Tuning an antibody Fv against a DUF1987 protein

The target is a DUF1987 domain-containing protein from a Bacteroidota bacterium: MELLRIESTKFTPGILLDPHTHVLEFYGFSLPENAIEFYDPVIHWIANYKNKILSMSAFPNIHVIFKFSYFNSSSLRKIIEIFGHFSELYHKGVPITISWQYDSEDLSMAESGKEIGEIAKIPVTLVAYN

The starting binder is an antibody Fv: VH: EVQLQESGPSLVKPSQTLSLTCSVTGDFIKIDYWSWIRKFPGNKLEYMGYIQEMDRTHYHPSLKSRISITRDTSKNQHYLQLSSVTTEDTATYYCANEDRFYWGEGTLVTVSA VL: DIVLTQSPATLSVTPGDSVSLSCRASQSVYFMDHWYQQKSHESPRLLIKYPHLRQSGIPSRFSGSGSGTDFTLSINSVETEDFGMYFCQQNYSATRTFGGGTKLEIK

Co-folded model of the target and the binder:
Amino acid sequence: MELLRIESTKFTPGILLDPHTHVLEFYGFSLPENAIEFYDPVIHWIANYKNKILSMSAFPNIHVIFKFSYFNSSSLRKIIEIFGHFSELYHKGVPITISWQYDSEDLSMAESGKEIGEIAKIPVTLVAYN
Amino acid sequence: EVQLQESGPSLVKPSQTLSLTCSVTGDFIKIDYWSWIRKFPGNKLEYMGYIQEMDRTHYHPSLKSRISITRDTSKNQHYLQLSSVTTEDTATYYCANEDRFYWGEGTLVTVSA
Amino acid sequence: DIVLTQSPATLSVTPGDSVSLSCRASQSVYFMDHWYQQKSHESPRLLIKYPHLRQSGIPSRFSGSGSGTDFTLSINSVETEDFGMYFCQQNYSATRTFGGGTKLEIK
Repeated sequence: MELLRIESTKFTPGILLDPHTHVLEFYGFSLPENAIEFYDPVIHWIANYKNKILSMSAFPNIHVIFKFSYFNSSSLRKIIEIFGHFSELYHKGVPITISWQYDSEDLSMAESGKEIGEIAKIPVTLVAYN
Repeated sequence: EVQLQESGPSLVKPSQTLSLTCSVTGDFIKIDYWSWIRKFPGNKLEYMGYIQEMDRTHYHPSLKSRISITRDTSKNQHYLQLSSVTTEDTATYYCANEDRFYWGEGTLVTVSA
Repeated sequence: DIVLTQSPATLSVTPGDSVSLSCRASQSVYFMDHWYQQKSHESPRLLIKYPHLRQSGIPSRFSGSGSGTDFTLSINSVETEDFGMYFCQQNYSATRTFGGGTKLEIK
């Protein structure tokens, strides 16, 4: 399967999903005019990637990195869907880690990462920067 | 300590437009989903619709021909308009913040000739 | 519309009994299911947001579980103040819906 790259804009996040290095990155601002239209291709890619990982005889280490500056409520719903796929990998024994990076002055963003991990029942490592 | 308060008429005649105001204190309505929900006699709940960022709205399909949800962020208020009401629209109307699960106290609206 | 089917419609119990209330969605709502309690003349009270996150101030005898299409609210050792209506609600689809409710009443 091919690498998925979406360049960030002022209102939409950058996304880099590399199925060969197993590093999955989400960053920037998420305020899409249509969150379904923006995220569903990404979610479809992740679902296919998950199925390919689960079919392997040995699981790779997967590293997921979130570095949002901001996201709105419609994006939150899509982020929770994405976490659902990561949670399935985690509970099936795949060595997947989730790093939630946040500006040290943005404690609300840190709390968001913690709560999303609790909702999806997958550990989230909170990583402050600045 | 977010507070939501519904206000408007308690009695509306059939065929008129029901207009309600939700006043919000302790939070800004510019973000999140701000919604209207109603409870009918007999304890059935209906999610009527919401307004979100950039004034995007969604309405229950059974209501979409006669419902309008709007907001005024400078007054920190959002509004429900339901046109062409009948006695079947008699209900307790609530405004709510969906994302943080805050509800107003509700206001009973009776539609009667 | 995503239909939420709650069962049973009425649950008659003696205080001290343990009960489970079911909410079944017509299609997957992932983790976007929430539980409310409503007593007469009150606004709905959020018990559990998402399937299992009990809200502050809610007694530990309340718990929730599930994902996808099947969700359960459990009350361990029902107390007299627990009698009333219980609703599940999904906010996954654009058209948010409530279940028809379960009435918990004294036997």

The site is mostly helical. On the target, one stretch presents Ser73, Ser74, Arg77, Ile80, Glu81, Gly84 and His85, and another presents Glu115, Glu118, Ile119 and Ala120. Loops add Phe11, Glu33, Tyr70, Asn72 and Lys121. The heavy chain starts out over target Ser73, Ser74 and Glu33, the light chain covers the two isoleucines, and both reach Arg77.

All structures and binding effects here are computed predictions, and none comes from an experiment. Residues are numbered sequentially along each chain, with no antibody numbering scheme. Each mutant is made from, and compared with, the best design so far, called the template.

1. Light Asn91 to Asp changes a CDR-L3 residue whose backbone hydrogen-bonds to target Arg77. Computed binding goes up sharply, and the mutant becomes the template. Asp91 keeps that bond, presses against the arginine and adds a salt bridge to it. The heavy chain also shifts, gaining contacts with target Tyr70 and Asn72 while losing a hydrogen bond to target Glu33. The likely benefit is a negative charge placed beside the arginine with almost no change in shape.

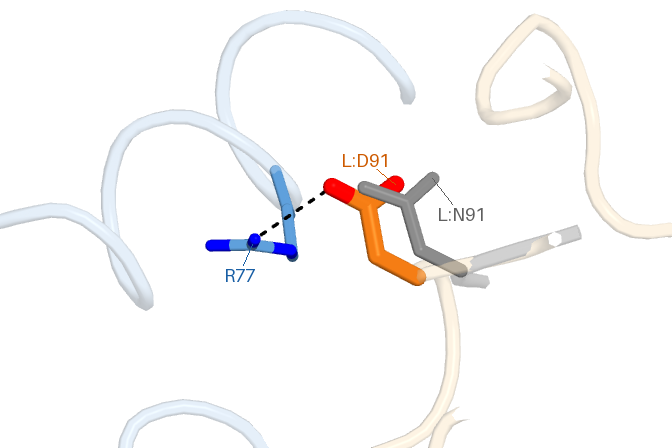
Light Asn91 to Asp beside target Arg77, with the old side chain in gray, the new one in orange and the target in blue. These views use one predicted model apiece and draw its polar contacts as dashes; the discussion ignores those that don't recur across predictions.

2. Light Arg96 to Asp reverses a positive charge in CDR-L3 that lies close to the like charge of target Arg77. The swap is predicted to be strongly deleterious. The mutant has no reliable pose, so contacts cannot explain the loss. Perhaps another acid crowds a region that already holds light Asp91, heavy Glu98 and heavy Asp99.

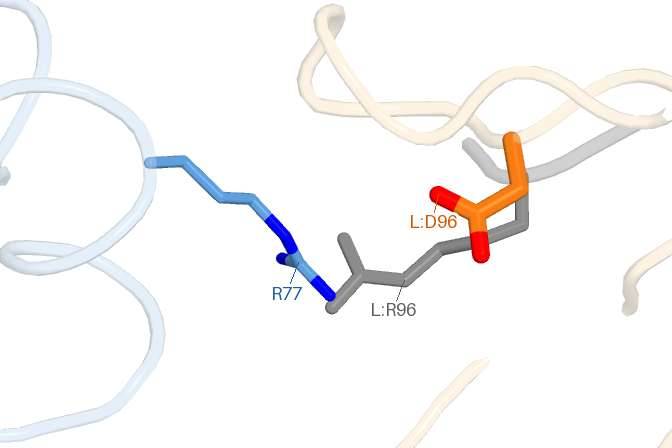
Light Arg96 to Asp, shown with target Arg77.

3. Heavy Asp99 to Glu is paired with light Tyr50 to Trp. In the template, the CDR-H3 aspartate only grazes target Ser73, while the CDR-L2 tyrosine rests on target Ile80 and Ile119. The pair underperforms in silico by a wide margin, and its placement on the target is uncertain. Both side chains grow, so crowding is plausible, but neither swap can be singled out.

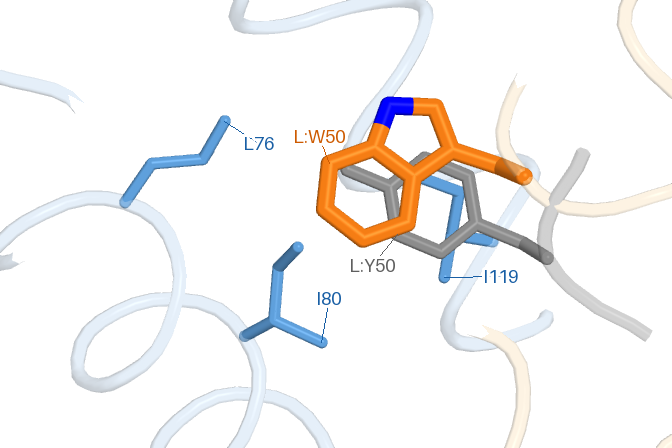
Light Tyr50 to Trp near target Leu76, Ile80 and Ile119.

4. Light Tyr50 to Gln and light His52 to Asn replace two CDR-L2 rings with amides. Tyr50 covers target Ile80 and Ile119, while His52 lies against target Ile119 and Lys121 and hydrogen-bonds to the backbone of Glu118. The modelled interaction gets much weaker, and no dependable pose emerges. Small polar groups probably cover this greasy patch less well than flat rings do, though the share of each swap is unknown.

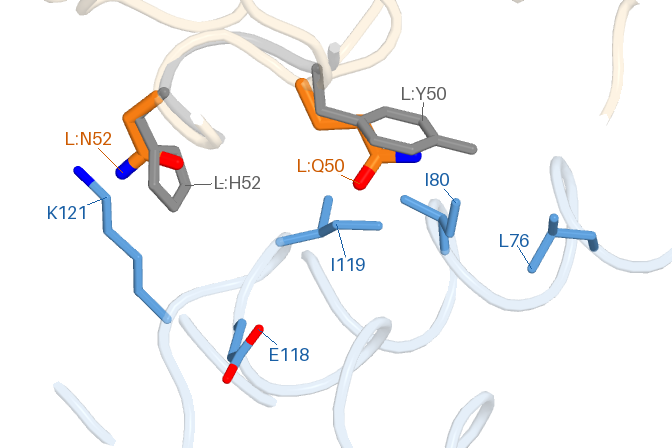
Light Tyr50 to Gln and His52 to Asn, laid onto the template's pose, with target Ile80, Glu118, Ile119 and Lys121.

5. Heavy Tyr33 to Leu comes with light Asp91 to Trp. The CDR-H1 tyrosine sits against target Ser73 and hydrogen-bonds to Ser74, and the aspartate holds target Arg77. Together they are predicted to weaken binding greatly. With no trustworthy pose, the reason is a guess: leucine cannot make the tyrosine's hydrogen bonds, and tryptophan puts a bulky neutral ring where a small acid fitted.

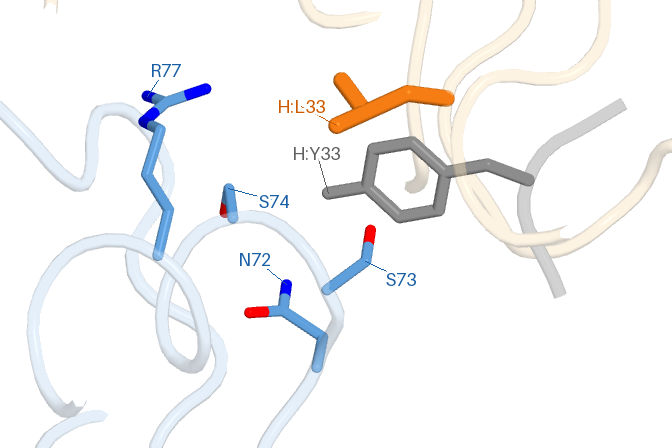
Heavy Tyr33 to Leu among target Asn72, Ser73, Ser74 and Arg77.

6. Light Tyr30 to Trp enlarges a CDR-L1 ring that touches and hydrogen-bonds to target Glu81. This mutant outperforms the template in silico and replaces it. Trp30 stays on Glu81 and extends over target Gly84 and His85, although the heavy chain loses a little contact elsewhere. Glycine has no side chain, so it leaves an open stretch of helix that probably suits the broader ring.

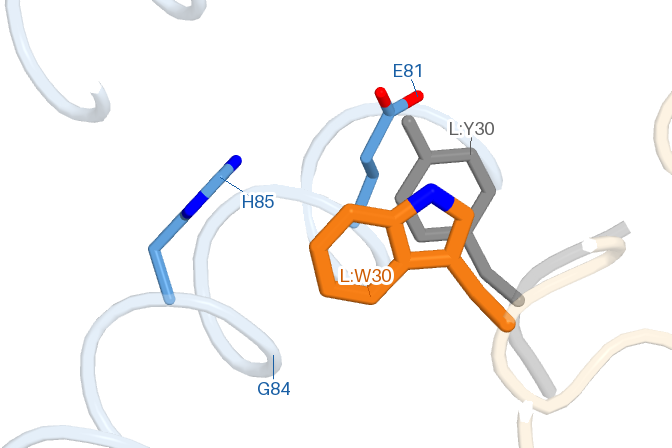
Light Tyr30 to Trp with target Glu81, Gly84 and His85.

7. Heavy Tyr33 to Arg puts a long, charged side chain in place of the ring lying on target Ser73. Computed binding goes down steeply. The new arginine ends up close to target Arg77, and repulsion between the two is the likely cause.

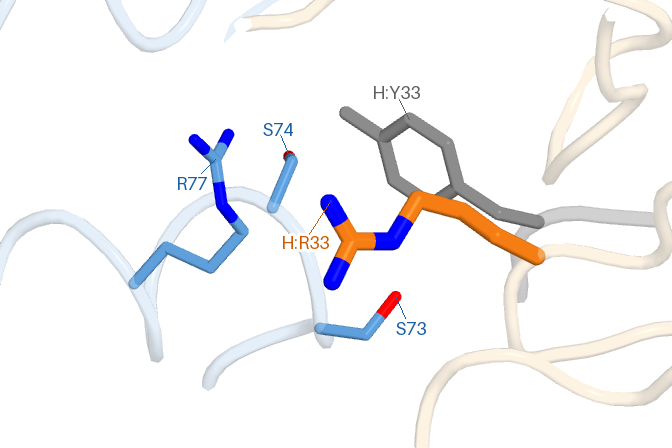
Heavy Tyr33 to Arg near target Ser73, Ser74 and Arg77.

8. Heavy Asp99 to Ala trims a side chain that, in the current template, hydrogen-bonds to target Ser73. The swap is predicted to be neutral, and the template stays. Ala99 hardly reaches the serine, but other contacts appear: heavy Met54 meets target Phe11, heavy Arg56 bonds to the backbone of target Pro32, and heavy Glu98 forms a salt bridge with target Arg77. The aspartate seems dispensable, perhaps because these make up for it.

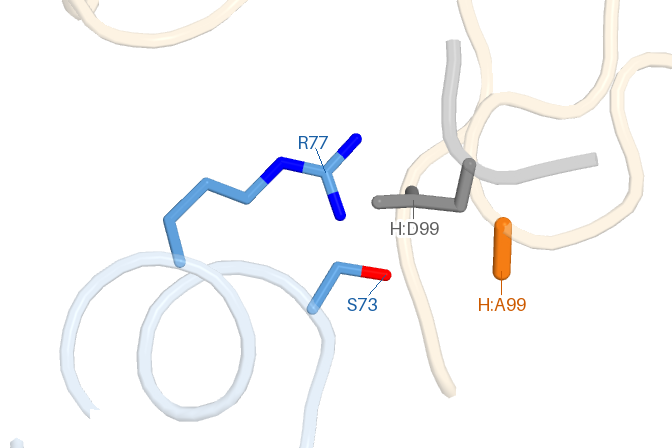
Heavy Asp99 to Ala with target Ser73 and Arg77.

9. Light Asp91 to Glu adds one methylene to the acid that holds target Arg77 through both a salt bridge and a backbone hydrogen bond. The modelled interaction gets far weaker. Glu91 keeps the salt bridge, but the backbone bond is gone, and light Trp30 no longer rests on target Glu81. Charge alone appears insufficient here, as the longer side chain may push the neighboring loops out of position.

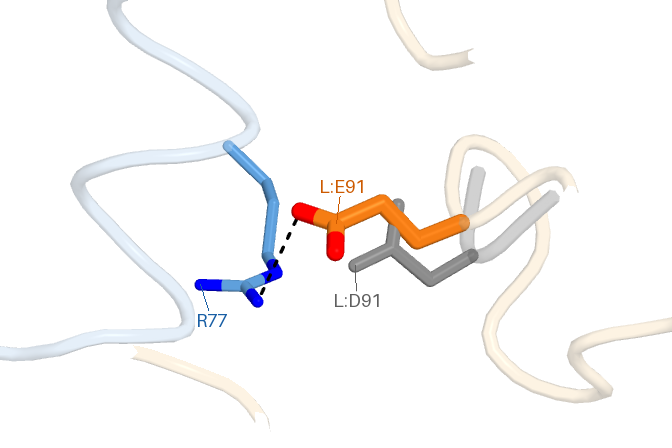
Light Asp91 to Glu beside target Arg77.

10. Heavy Arg56 to Phe alters a CDR-H2 residue that lies along target Glu33 and, in this template, hydrogen-bonds to its backbone. The swap is predicted to strengthen binding and is carried forward. Phe56 still lies against Glu33, without the hydrogen bond, so the contacts do not really explain the gain. A rigid ring may simply cover this loop at less cost than a flexible, well-hydrated arginine.

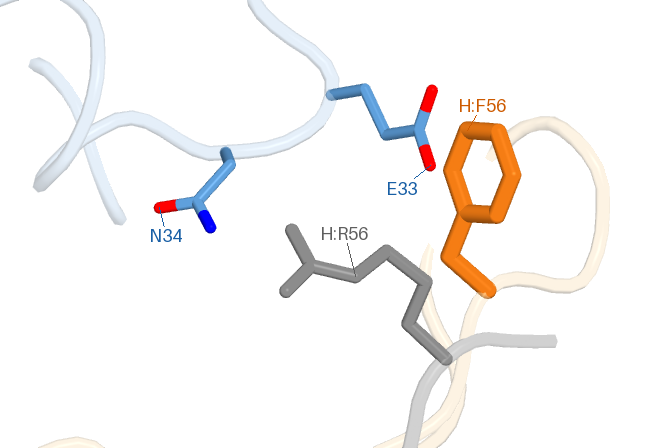
Heavy Arg56 to Phe next to target Glu33 and Asn34.

11. Light Tyr50 to Phe and light Asp91 to Gln take the hydroxyl off the ring on target Ile80 and Ile119 and neutralize the partner of target Arg77. The combination is predicted to be highly deleterious, and its pose is unresolved. Gln91 is the likelier suspect, since it drops the charge and has the same extra length as Glu. A cost from Phe50 cannot be excluded.

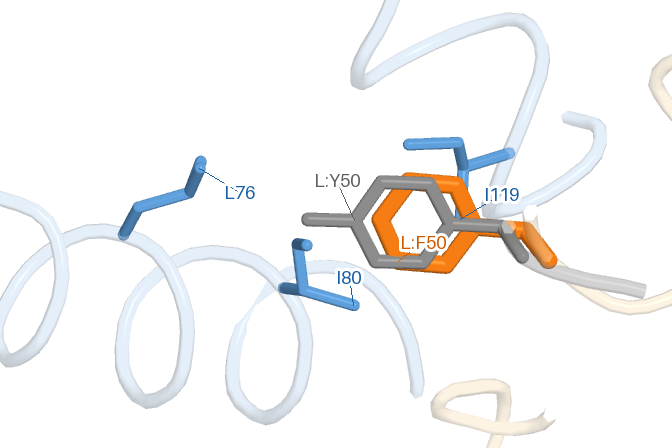
Light Tyr50 to Phe near target Leu76, Ile80 and Ile119.

12. Light Phe31 to Trp enlarges a CDR-L1 ring nestled among target Ile80, Gly84, Ile119 and Ala120. The mutant underperforms in silico. Trp31 keeps its other partners but loses Ile80. Unlike its neighbor at light position 30, this residue sits between two helices, where a bigger ring probably cannot settle as deeply.

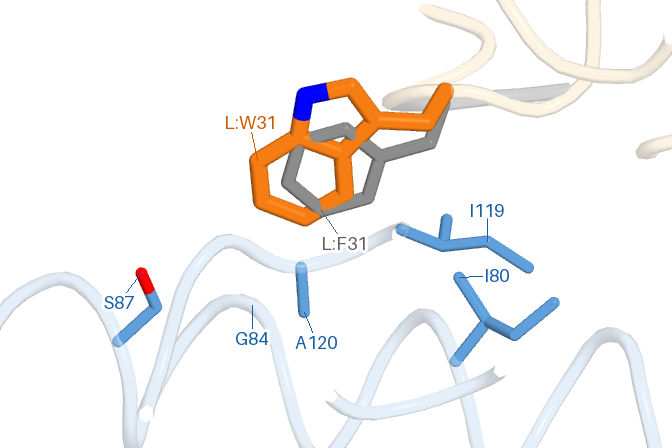
Light Phe31 to Trp among target Ile80, Gly84, Ile119 and Ala120.

13. Light Asp33 to Leu changes a CDR-L1 residue with no consistent target contact. Computed binding goes down. Leucine makes no steady contact either, so the interface offers no direct explanation. The aspartate may help to shape the binder's own loops.

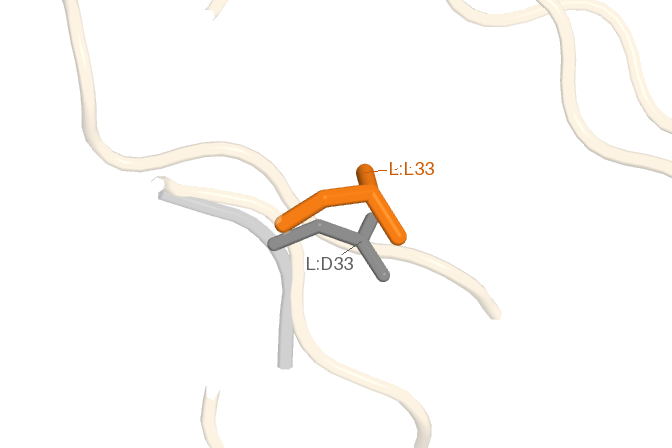
Light Asp33 to Leu, with no target residue close enough to be drawn.

14. Heavy Glu98 to Asp shortens a CDR-H3 acid that only brushes target Arg77 in this template. The swap is predicted to weaken binding. Asp98 is just as marginally in touch, which leaves the cause unclear. The longer glutamate might bring its charge toward the arginine more easily.

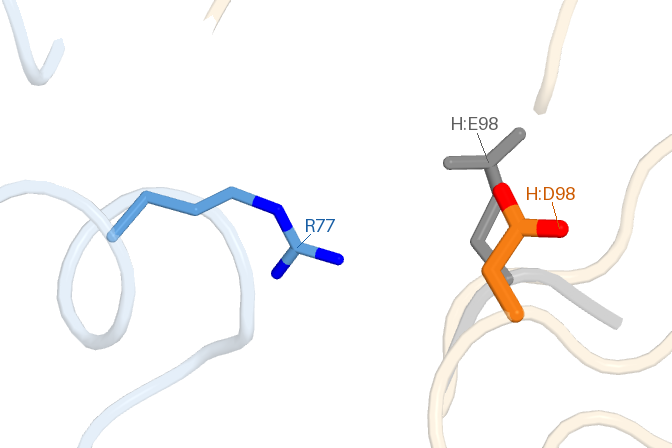
Heavy Glu98 to Asp, shown with target Arg77.

15. Heavy Tyr33 to Glu is combined with light Arg96 to Phe. The tyrosine lies on target Ser73 and Ser74, hydrogen-bonding to the latter, and the arginine is the like charge next to target Arg77. The pair is predicted to be beneficial and becomes the template. Heavy Glu33 touches Ser73 and forms a salt bridge with Arg77, while Phe96 lies against that same arginine. Light Asp91 gives up its own salt bridge, and heavy Glu53 moves its hydrogen bond from target Asn72 to Tyr70. Trading a repelling charge for a ring and supplying an acid from the heavy side plausibly suits Arg77, but the credit cannot be divided.

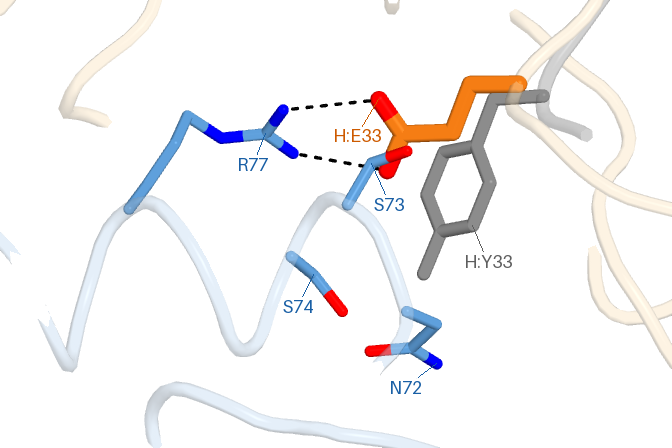
Heavy Tyr33 to Glu among target Asn72, Ser73, Ser74 and Arg77.

16. Heavy Asp99 to Gly and light Tyr50 to His shrink both the residue hydrogen-bonded to target Ser73 and the ring on target Ile80 and Ile119. The modelled interaction gets stronger, and both swaps join the template. Gly99 makes little contact, and His50 retains only Ile119. Meanwhile heavy Asp32 closes in on Ser73, bonding to its side chain and backbone, as heavy Glu33 eases off that serine and heavy Glu53 lets go of target Tyr70. The smaller residues may let CDR-H1 seat differently, although neither swap is tested alone.

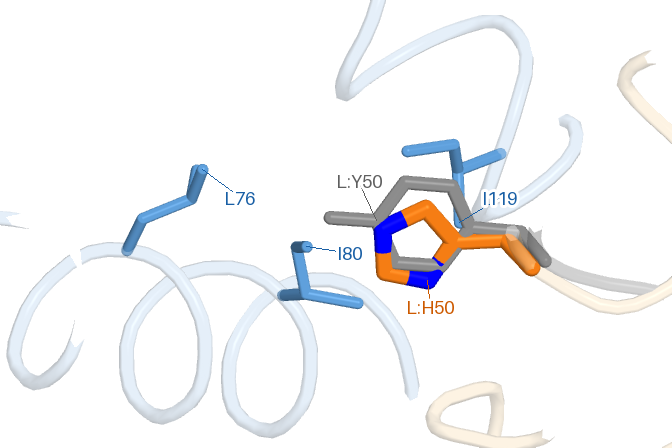
Light Tyr50 to His near target Leu76, Ile80 and Ile119.

17. Heavy Phe56 to Arg and light His50 to Tyr restore the starting residues at positions that touch target Glu33 and Ile119, respectively. Computed binding is essentially unchanged, so the template is kept. Arg56 lies against target Glu33 and Asn34, Tyr50 regains target Ile80, and heavy Met54 also meets target Glu33. Either both swaps matter little in this setting or their effects cancel. The result gives no reason to think that His50 alone drove the previous gain.

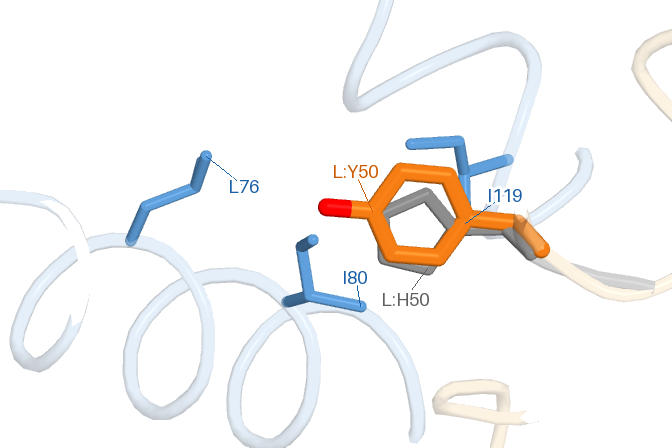
Light His50 to Tyr near target Leu76, Ile80 and Ile119.

The best design overall is mutant 16, with predicted binding far above that of the starting Fv and a confidently modelled interface. It carries heavy Tyr33 to Glu, Arg56 to Phe and Asp99 to Gly, along with light Tyr30 to Trp, Tyr50 to His, Asn91 to Asp and Arg96 to Phe.

Its sequence is: VH: EVQLQESGPSLVKPSQTLSLTCSVTGDFIKIDEWSWIRKFPGNKLEYMGYIQEMDFTHYHPSLKSRISITRDTSKNQHYLQLSSVTTEDTATYYCANEGRFYWGEGTLVTVSA VL: DIVLTQSPATLSVTPGDSVSLSCRASQSVWFMDHWYQQKSHESPRLLIKHPHLRQSGIPSRFSGSGSGTDFTLSINSVETEDFGMYFCQQDYSATFTFGGGTKLEIK

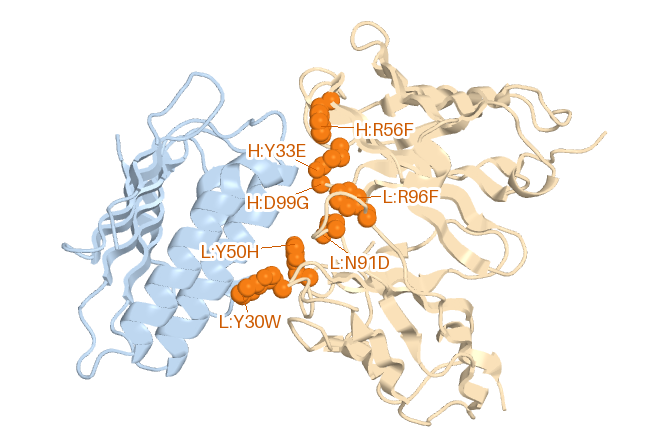
The whole final complex, with the target in pale blue, the binder in pale orange and the side chains that differ from the start as orange spheres.

What does this target want from a binder? Above all, the predictions favor well-fitted partners for target Arg77: a short Asp at light 91, and Glu at heavy 33 together with Phe at light 96. They disfavor Arg at heavy 33, but adding acid is no general cure, since Asp at light 96 and Glu at light 91 both bring large predicted losses.

Across target Ile80, Gly84, His85 and Ile119, the predictions favor rings sized to their places: Trp at light 30, Phe rather than Trp at light 31, and His or Tyr at light 50, with His kept at light 52. In the final model, target Glu81 takes hydrogen bonds from light Trp30 and Tyr92, and target Glu115 pairs with light Lys49.

On the heavy side, Asp32 and Glu53 supply hydrogen bonds to target Ser73 and Asn72. A small residue works at heavy 99, and Phe is a reasonable choice at heavy 56, though its predicted advantage may depend on context. Heavy Glu98 and light Asp33 are best left alone, because changing either lowers computed binding even though they make little or no direct contact.